Student: The target is an HTH merR-type domain-containing protein from Alphaproteobacteria.

Target sequence: MAWETRDLTVAEAANMSGLHRATLDVIIHRARHLDVLFSERRKHRRWFSPKDIAVLRVAYDLERAGRDWATALAQSYEHLSQTPPHDALLIVPVMSVSARSGRVVTGLKDITPTASFITLPIGKIAAEIQARCKQLQEAPSVAVQN

Starting minibinder: MELPLELDETLETSEVSEIVFRLIEKAHSEGNAVLIQNDPSKPGRTRVTAKGLDGSKIIAEITRKSSDKSKLKITRRN

The two are predicted to dock like this:
Amino acid sequence: MAWETRDLTVAEAANMSGLHRATLDVIIHRARHLDVLFSERRKHRRWFSPKDIAVLRVAYDLERAGRDWATALAQSYEHLSQTPPHDALLIVPVMSVSARSGRVVTGLKDITPTASFITLPIGKIAAEIQARCKQLQEAPSVAVQN
Amino acid sequence: MELPLELDETLETSEVSEIVFRLIEKAHSEGNAVLIQNDPSKPGRTRVTAKGLDGSKIIAEITRKSSDKSKLKITRRN
Repeated sequence: MAWETRDLTVAEAANMSGLHRATLDVIIHRARHLDVLFSERRKHRRWFSPKDIAVLRVAYDLERAGRDWATALAQSYEHLSQTPPHDALLIVPVMSVSARSGRVVTGLKDITPTASFITLPIGKIAAEIQARCKQLQEAPSVAVQN
Repeated sequence: MELPLELDETLETSEVSEIVFRLIEKAHSEGNAVLIQNDPSKPGRTRVTAKGLDGSKIIAEITRKSSDKSKLKITRRN
């Protein structure tokens, strides 16, 4: 499934994200002011892409690590516009108030002691979401051959 | 996670760095975020917190004691 193709239901999105459905429902509600950035409504249903799921999951992880929600959502969206490398780490300063703060690196050796920051394995998270989306796409599309 | 793993020792700073580096890498391998807190007014004090999706957390507190020795305290909570 393509990174931005919105063909996943909310139930599938919960499964792909690794979050409980109730947790994802809260996250979606909290993002509703900008909901076109994180889902698409078609025929009274909400549809998600692998990118949408990764953005919401990473925003949740950033907030749990201490980032305010609005900044967490913006930082997640900014750094997941494309699929990251599998070993990518997102590093965001704790004291930052900018949505564009943070950088993506490919190793802990690139982290230098400075102010306080959060590190998050966005490459691993995105790869796991994409793998689950691939498995879903392959399984439901199998036509009866016999 | 069960009871906290207690570590409260003064070690070579290089050993402390290696232990903390491995702790961060393990947290990342499990898909967990790591919060690294440095106090710019008190250089040599660092707190590293890793939170699991299940609410468990590991806290490593590092205090530099001299040029080659640092105190490392690790606590685990469920």

Tutor: All structures and binding effects discussed here come from computation, not measurement.

Student: What does changing the binder's alanine 33 to proline do?

Tutor: The calculation is indifferent, so the starting design remains the incumbent. It has no reliable docked position, and although the mutant's loop proline rests against target Arg64, Ala65 and Leu120, that brings no advantage.

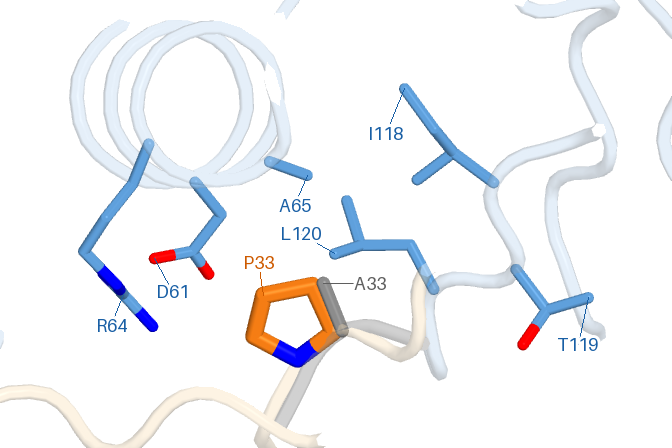
Alanine 33 to proline, with the old side chain gray, the new one orange, and target residues including Arg64, Ala65 and Leu120 blue. In every panel, a dashed line is a polar contact in that particular model; some don't hold up in repeat predictions, and the text doesn't count them.

Student: And glutamine 37 to isoleucine with leucine 53 to phenylalanine?

Tutor: The pair is neither favored nor disfavored. With these hydrophobic replacements in strand 2 and a loop, the binder's placement stays uncertain.

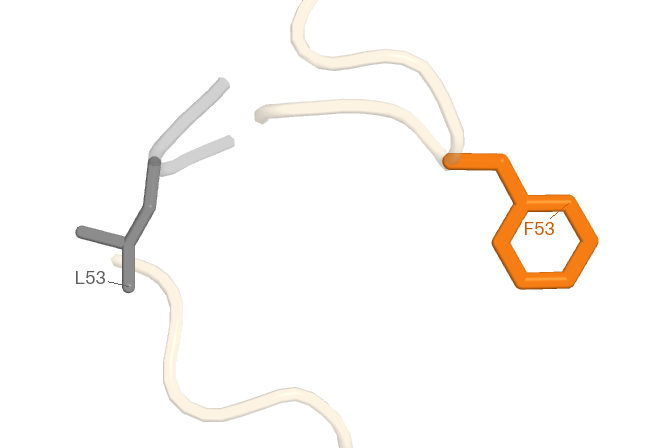
Leucine 53 to phenylalanine, with the old binder laid onto the new pose and no target residue near enough to draw.

Student: Glycine 52 to arginine?

Tutor: The calculation has no preference. A long, positive side chain on strand 3 still yields no trustworthy complex.

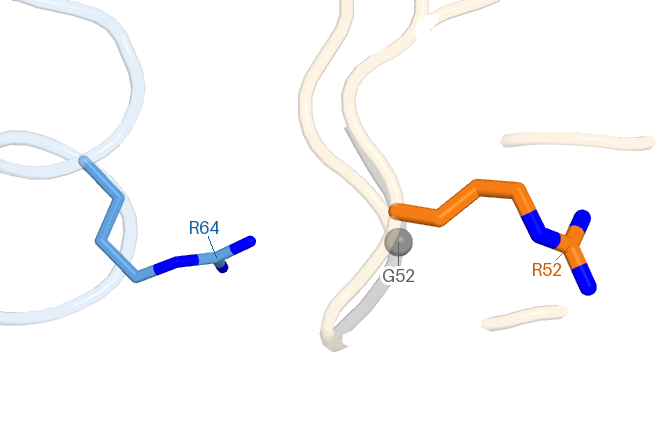
Glycine 52 to arginine, shown with target Arg64.

Student: What about phenylalanine 21 to leucine with asparagine 38 to proline?

Tutor: This mutant is strongly favored and becomes the incumbent. A well-defined complex appears: Leu21 in helix 1 packs against target Leu108 and Ile111, while Pro38 in strand 2 lies along the target loop from Pro113 to Ser116. Leucine suits those greasy neighbors and proline's rigid ring may fit the loop, but the credit cannot be divided.

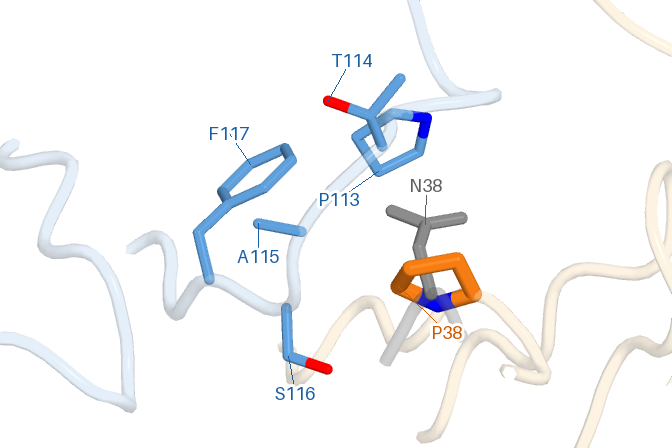
Asparagine 38 to proline, beside target Pro113 through Phe117.

Student: Suppose we change proline 38 to glutamate.

Tutor: The calculation strongly disfavors it. The ring's packing along the target loop goes, and the docking becomes uncertain altogether. A flexible, charged side chain seems a poor substitute.

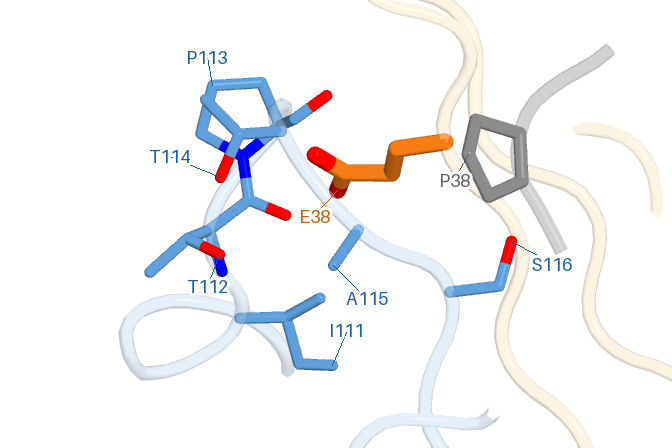
Proline 38 to glutamate, beside target Ile111 through Ser116.

Student: Leucine 35 to serine?

Tutor: That is disfavored. Leu35, on strand 2, only grazes target Ala65, Val94, Phe117 and Ile118. Serine no longer reaches Val94, and binder Leu21 loses target Leu108. A small polar group probably serves this nonpolar patch less well.

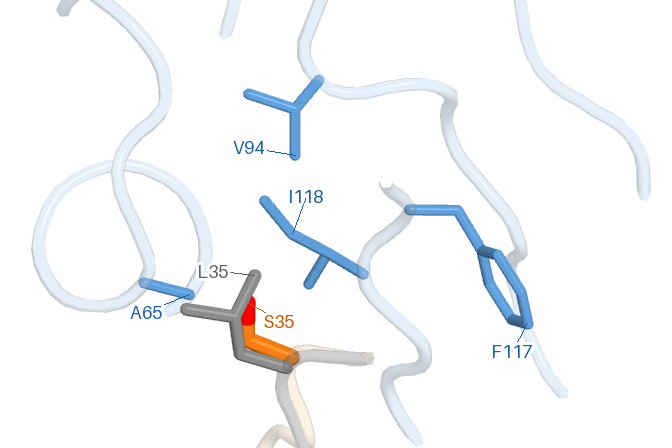
Leucine 35 to serine, with target Ala65, Val94, Phe117 and Ile118.

Student: And leucine 35 to phenylalanine?

Tutor: It is heavily disfavored. Leucine's light contacts give way to a complex that cannot be placed with confidence. Hydrophobicity is evidently not enough, and the ring may be too bulky.

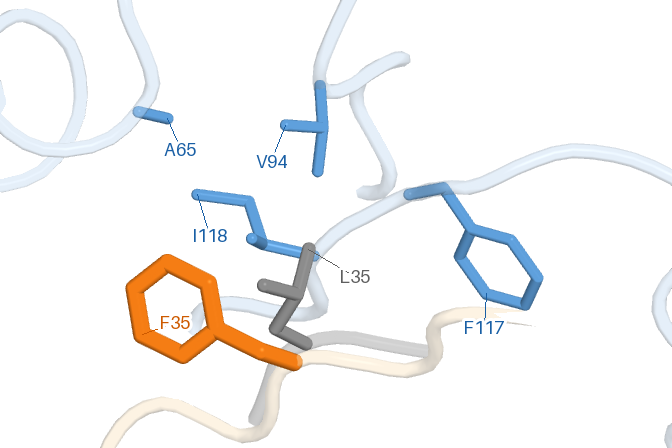
Leucine 35 to phenylalanine, with target Ala65, Val94, Phe117 and Ile118.

Student: How does alanine 33 to proline fare in the present incumbent?

Tutor: Here the calculation favors it, and it is carried forward. Alanine merely brushes target Ala65 and Ile118 through Leu120, whereas proline packs against the helix bearing Asp61, Arg64 and Ala65. The binder's Gly31 backbone and Asn32 gain hydrogen bonds to target Arg64, and its His28 meets target Leu120, though its Ile24 leaves target Leu108. Proline may stiffen the loop in a way that pays off only once the rest is docked.

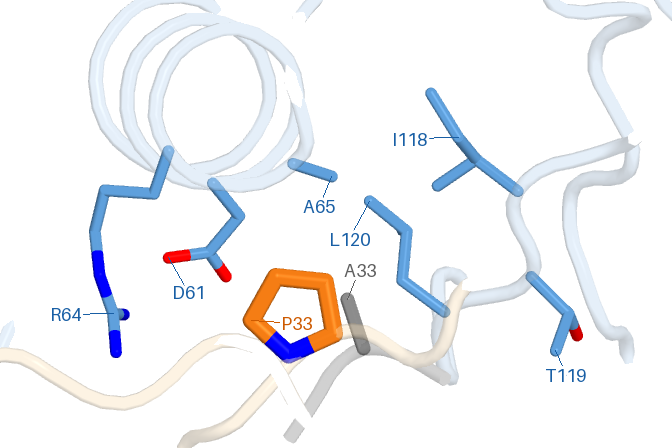
Alanine 33 to proline, with target Asp61, Arg64, Ala65 and Ile118 through Leu120.

Student: Leucine 35 to asparagine?

Tutor: This is strongly disfavored. Asparagine trades glancing contact with target Val94, Phe117 and Ile118 for a hydrogen bond to the Ala65 backbone. Despite some gains elsewhere, binder Gly31 and Asn32 lose their bonds to target Arg64. The new bond apparently cannot make up for the disturbance.

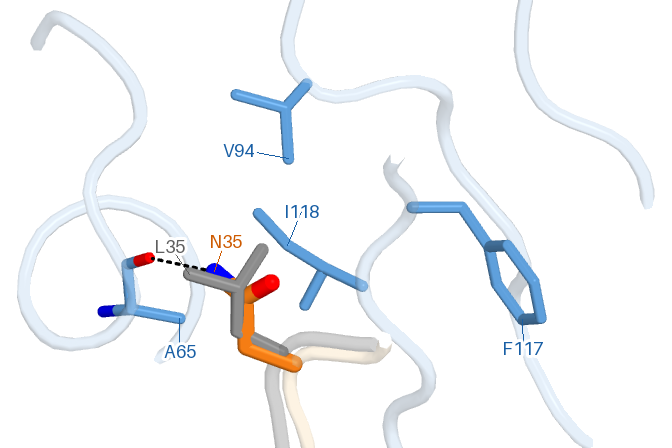
Leucine 35 to asparagine, with target Ala65, Val94, Phe117 and Ile118.

Student: What of leucine 35 to valine with proline 38 to histidine?

Tutor: The calculation disfavors the combination. Valine packs against target Ala65 and Ile118, and histidine keeps much of proline's packing while hydrogen bonding to the backbone of Pro113 and Ala115. However, binder His28 loses target Thr119 and Leu120, which may outweigh those gains. Neither change can be blamed alone.

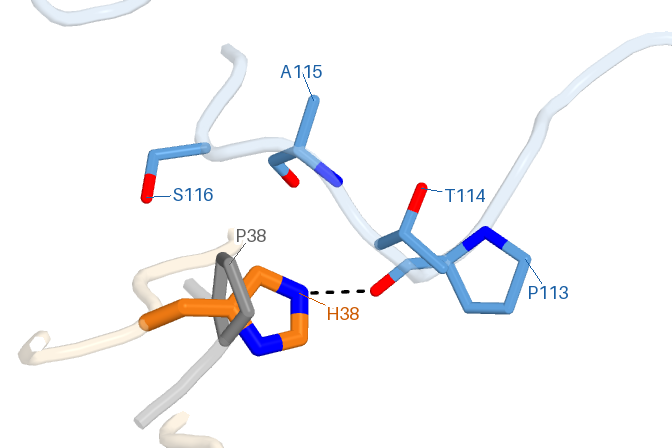
Proline 38 to histidine, beside target Pro113 through Ser116.

Student: Threonine 46 to isoleucine?

Tutor: It is disfavored. This strand 3 residue shifts from target Thr112 to Pro113, while binder Asn32 loses its bond to target Arg64 and binder Ile62 leaves target Ile111. The smaller, partly polar threonine may sit better against this loop.

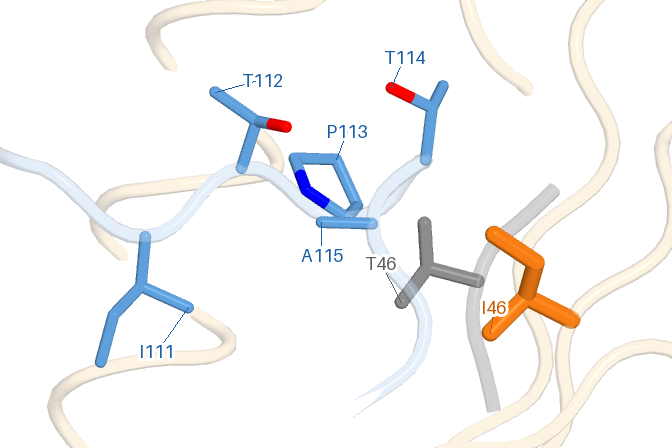
Threonine 46 to isoleucine, beside target Ile111 through Ala115.

Student: Leucine 35 to tyrosine?

Tutor: The calculation disfavors it by a wide margin. Tyrosine presses on target Ala65 and Ile118, making closer contact than leucine does, but binder Thr46 and Lys51 come away from target Thr112 and Ala65, respectively. As with phenylalanine, the ring may crowd the interface.

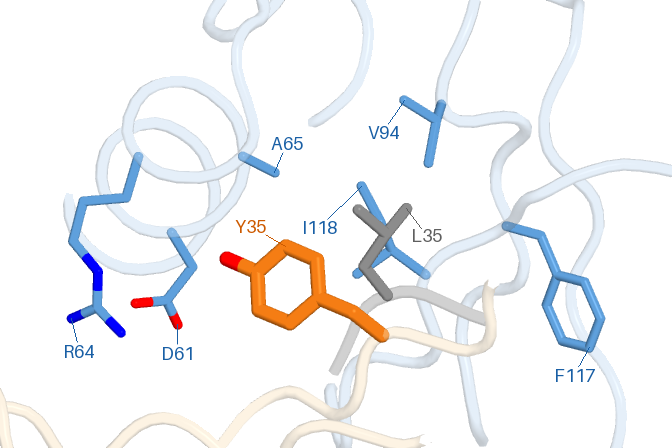
Leucine 35 to tyrosine, with target residues including Ala65, Val94, Phe117 and Ile118.

Student: And valine 34 to glutamate with glycine 52 to glutamate?

Tutor: Together they are strongly disfavored. In the incumbent, Val34 pairs backbone to backbone with target Thr119, and Gly52 just reaches target Arg64. The mutant has no dependable docked position. Glutamate suits a strand less well than valine and may upset that pairing, but either change could be responsible.

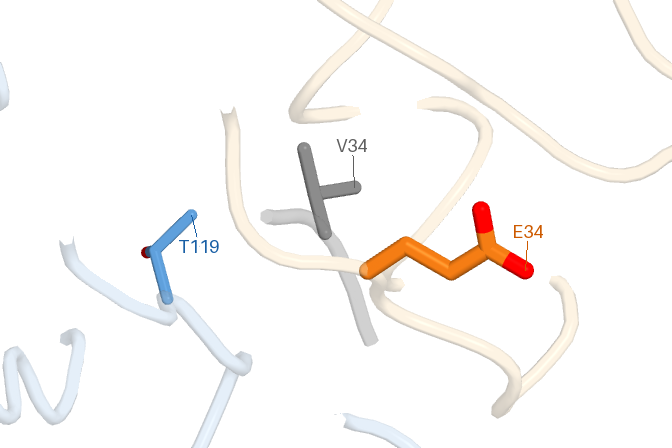
Valine 34 to glutamate, with the mutant laid onto the earlier design's pose beside target Thr119.

Student: Lysine 51 to phenylalanine?

Tutor: The calculation favors it greatly, making it the incumbent. This strand 3 position keeps its backbone hydrogen bond to target Arg64 and its packing on Ala65, and now packs on Arg64 too. An aromatic ring can lie along arginine's side chain, and it removes a positive charge from beside another, which probably helps. Helix 1 also adjusts, losing target Leu120 but gaining Leu89 and a bond to Lys124.

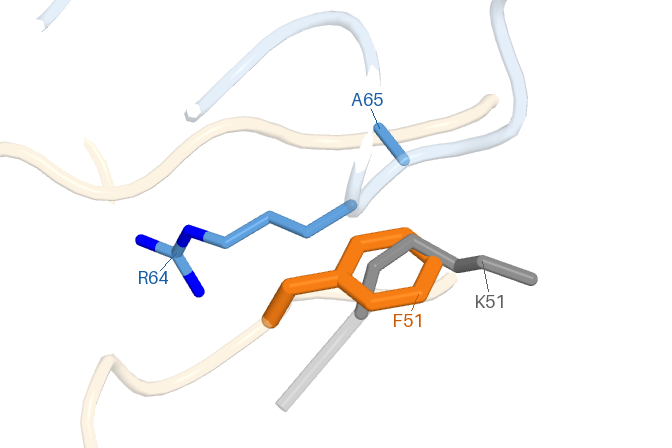
Lysine 51 to phenylalanine, with target Arg64 and Ala65.

Student: What about leucine 35 to tyrosine with proline 38 to aspartate?

Tutor: This mutant is heavily disfavored. Tyrosine packs on target Val94 and Ile118, while aspartate replaces proline's loop packing with a backbone bond to Ser116. Binder Val20 and Leu21 both lose target Ile111. Either change could contribute, given how tyrosine at 35 and glutamate at 38 fare separately.

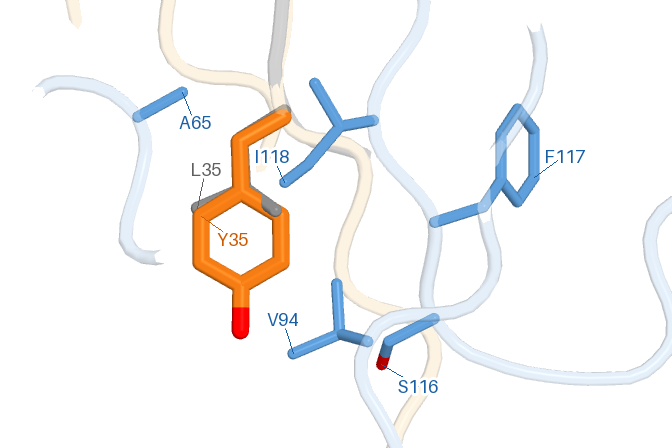
Leucine 35 to tyrosine, with target Ala65, Val94 and Ser116 through Ile118.

Student: Histidine 28 to glutamate with serine 70 to alanine?

Tutor: The pair is strongly disfavored. His28, in helix 1, packs against target Leu89, Thr119 and Pro121 and hydrogen bonds to the Thr119 backbone. Glutamate retains only Leu89, and the helix also loses target Ile111. Position 70, on strand 5, makes no lasting contact either way, so losing histidine is the likelier cause, though unproven.

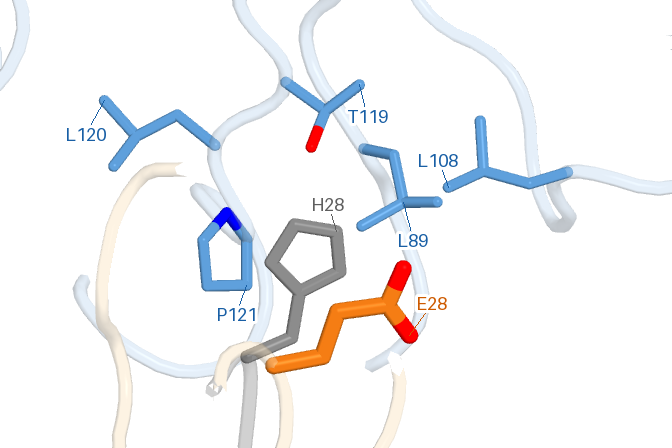
Histidine 28 to glutamate, with target residues including Leu89, Thr119 and Pro121.

Student: Threonine 10 to isoleucine?

Tutor: The calculation is neutral, and the incumbent stays. Neither side chain at this strand 1 position consistently touches the target.

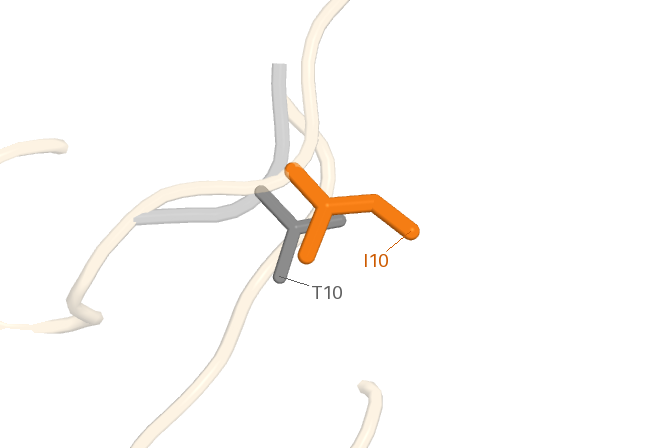
Threonine 10 to isoleucine, with no target residue near enough to draw.

Student: And histidine 28 to valine with serine 29 to aspartate?

Tutor: They are sharply disfavored. Valine, like glutamate, keeps only target Leu89. Aspartate hardly meets target Lys124, despite their opposite charges, and the backbone bond serine made to it disappears. Binder Leu21, Asn32 and Thr46 lose contacts too. Histidine's ring may matter because it both packs and donates a hydrogen bond, but neither mutant isolates it.

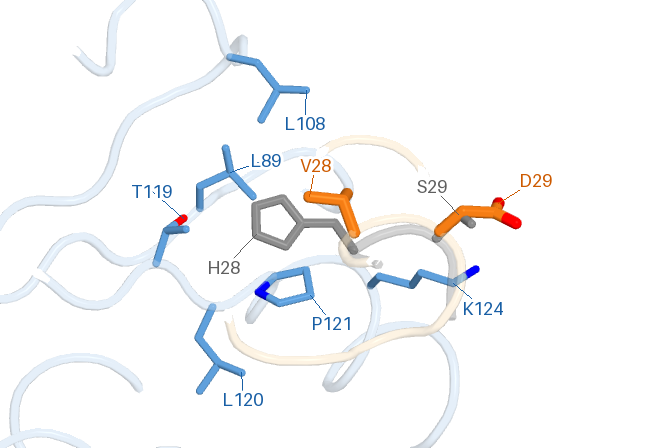
Histidine 28 to valine and serine 29 to aspartate, with target residues including Leu89, Thr119, Pro121 and Lys124.

Student: Which design is best overall?

Tutor: The one combining phenylalanine 21 to leucine, asparagine 38 to proline, alanine 33 to proline and lysine 51 to phenylalanine. It is strongly favored over the start and has a confidently predicted interface.

Final sequence: MELPLELDETLETSEVSEIVLRLIEKAHSEGNPVLIQPDPSKPGRTRVTAFGLDGSKIIAEITRKSSDKSKLKITRRN

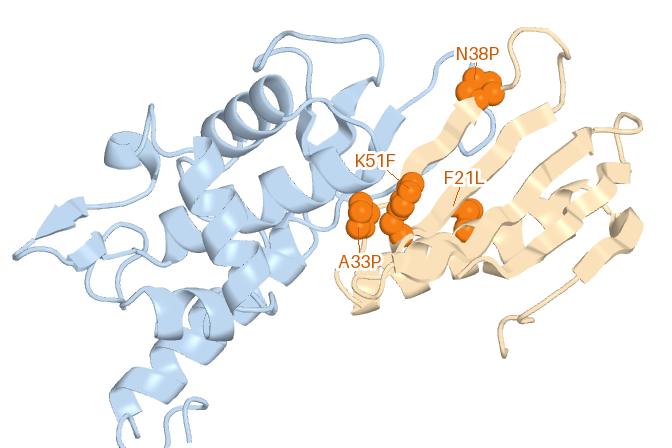
The final complex, with the target pale blue, the binder pale orange and the changed side chains as orange spheres.

Student: So what does this target want from a binder?

Tutor: The predictions favor a strand whose Val34 and Ile36 pair with the backbone of target Thr119 and Phe117. Prolines flank it, Pro33 against the target's Asp61, Arg64 and Ala65, and Pro38 against its Pro113 to Ser116 loop. Target Arg64 is best served by an aromatic ring at binder position 51 and hydrogen bonds from Asn32 and nearby backbone. Helix 1 offers aliphatic Val20, Leu21 and Ile24 to target Ile111 and Leu108, and His28 to target Leu89, Thr119 and Pro121.

The predictions also favor keeping leucine at 35, where smaller, polar and aromatic replacements all fare worse, and threonine over isoleucine at 46. They discourage an acidic side chain at 38 and, on the weaker evidence of paired changes, at 28, 29, 34 and 52.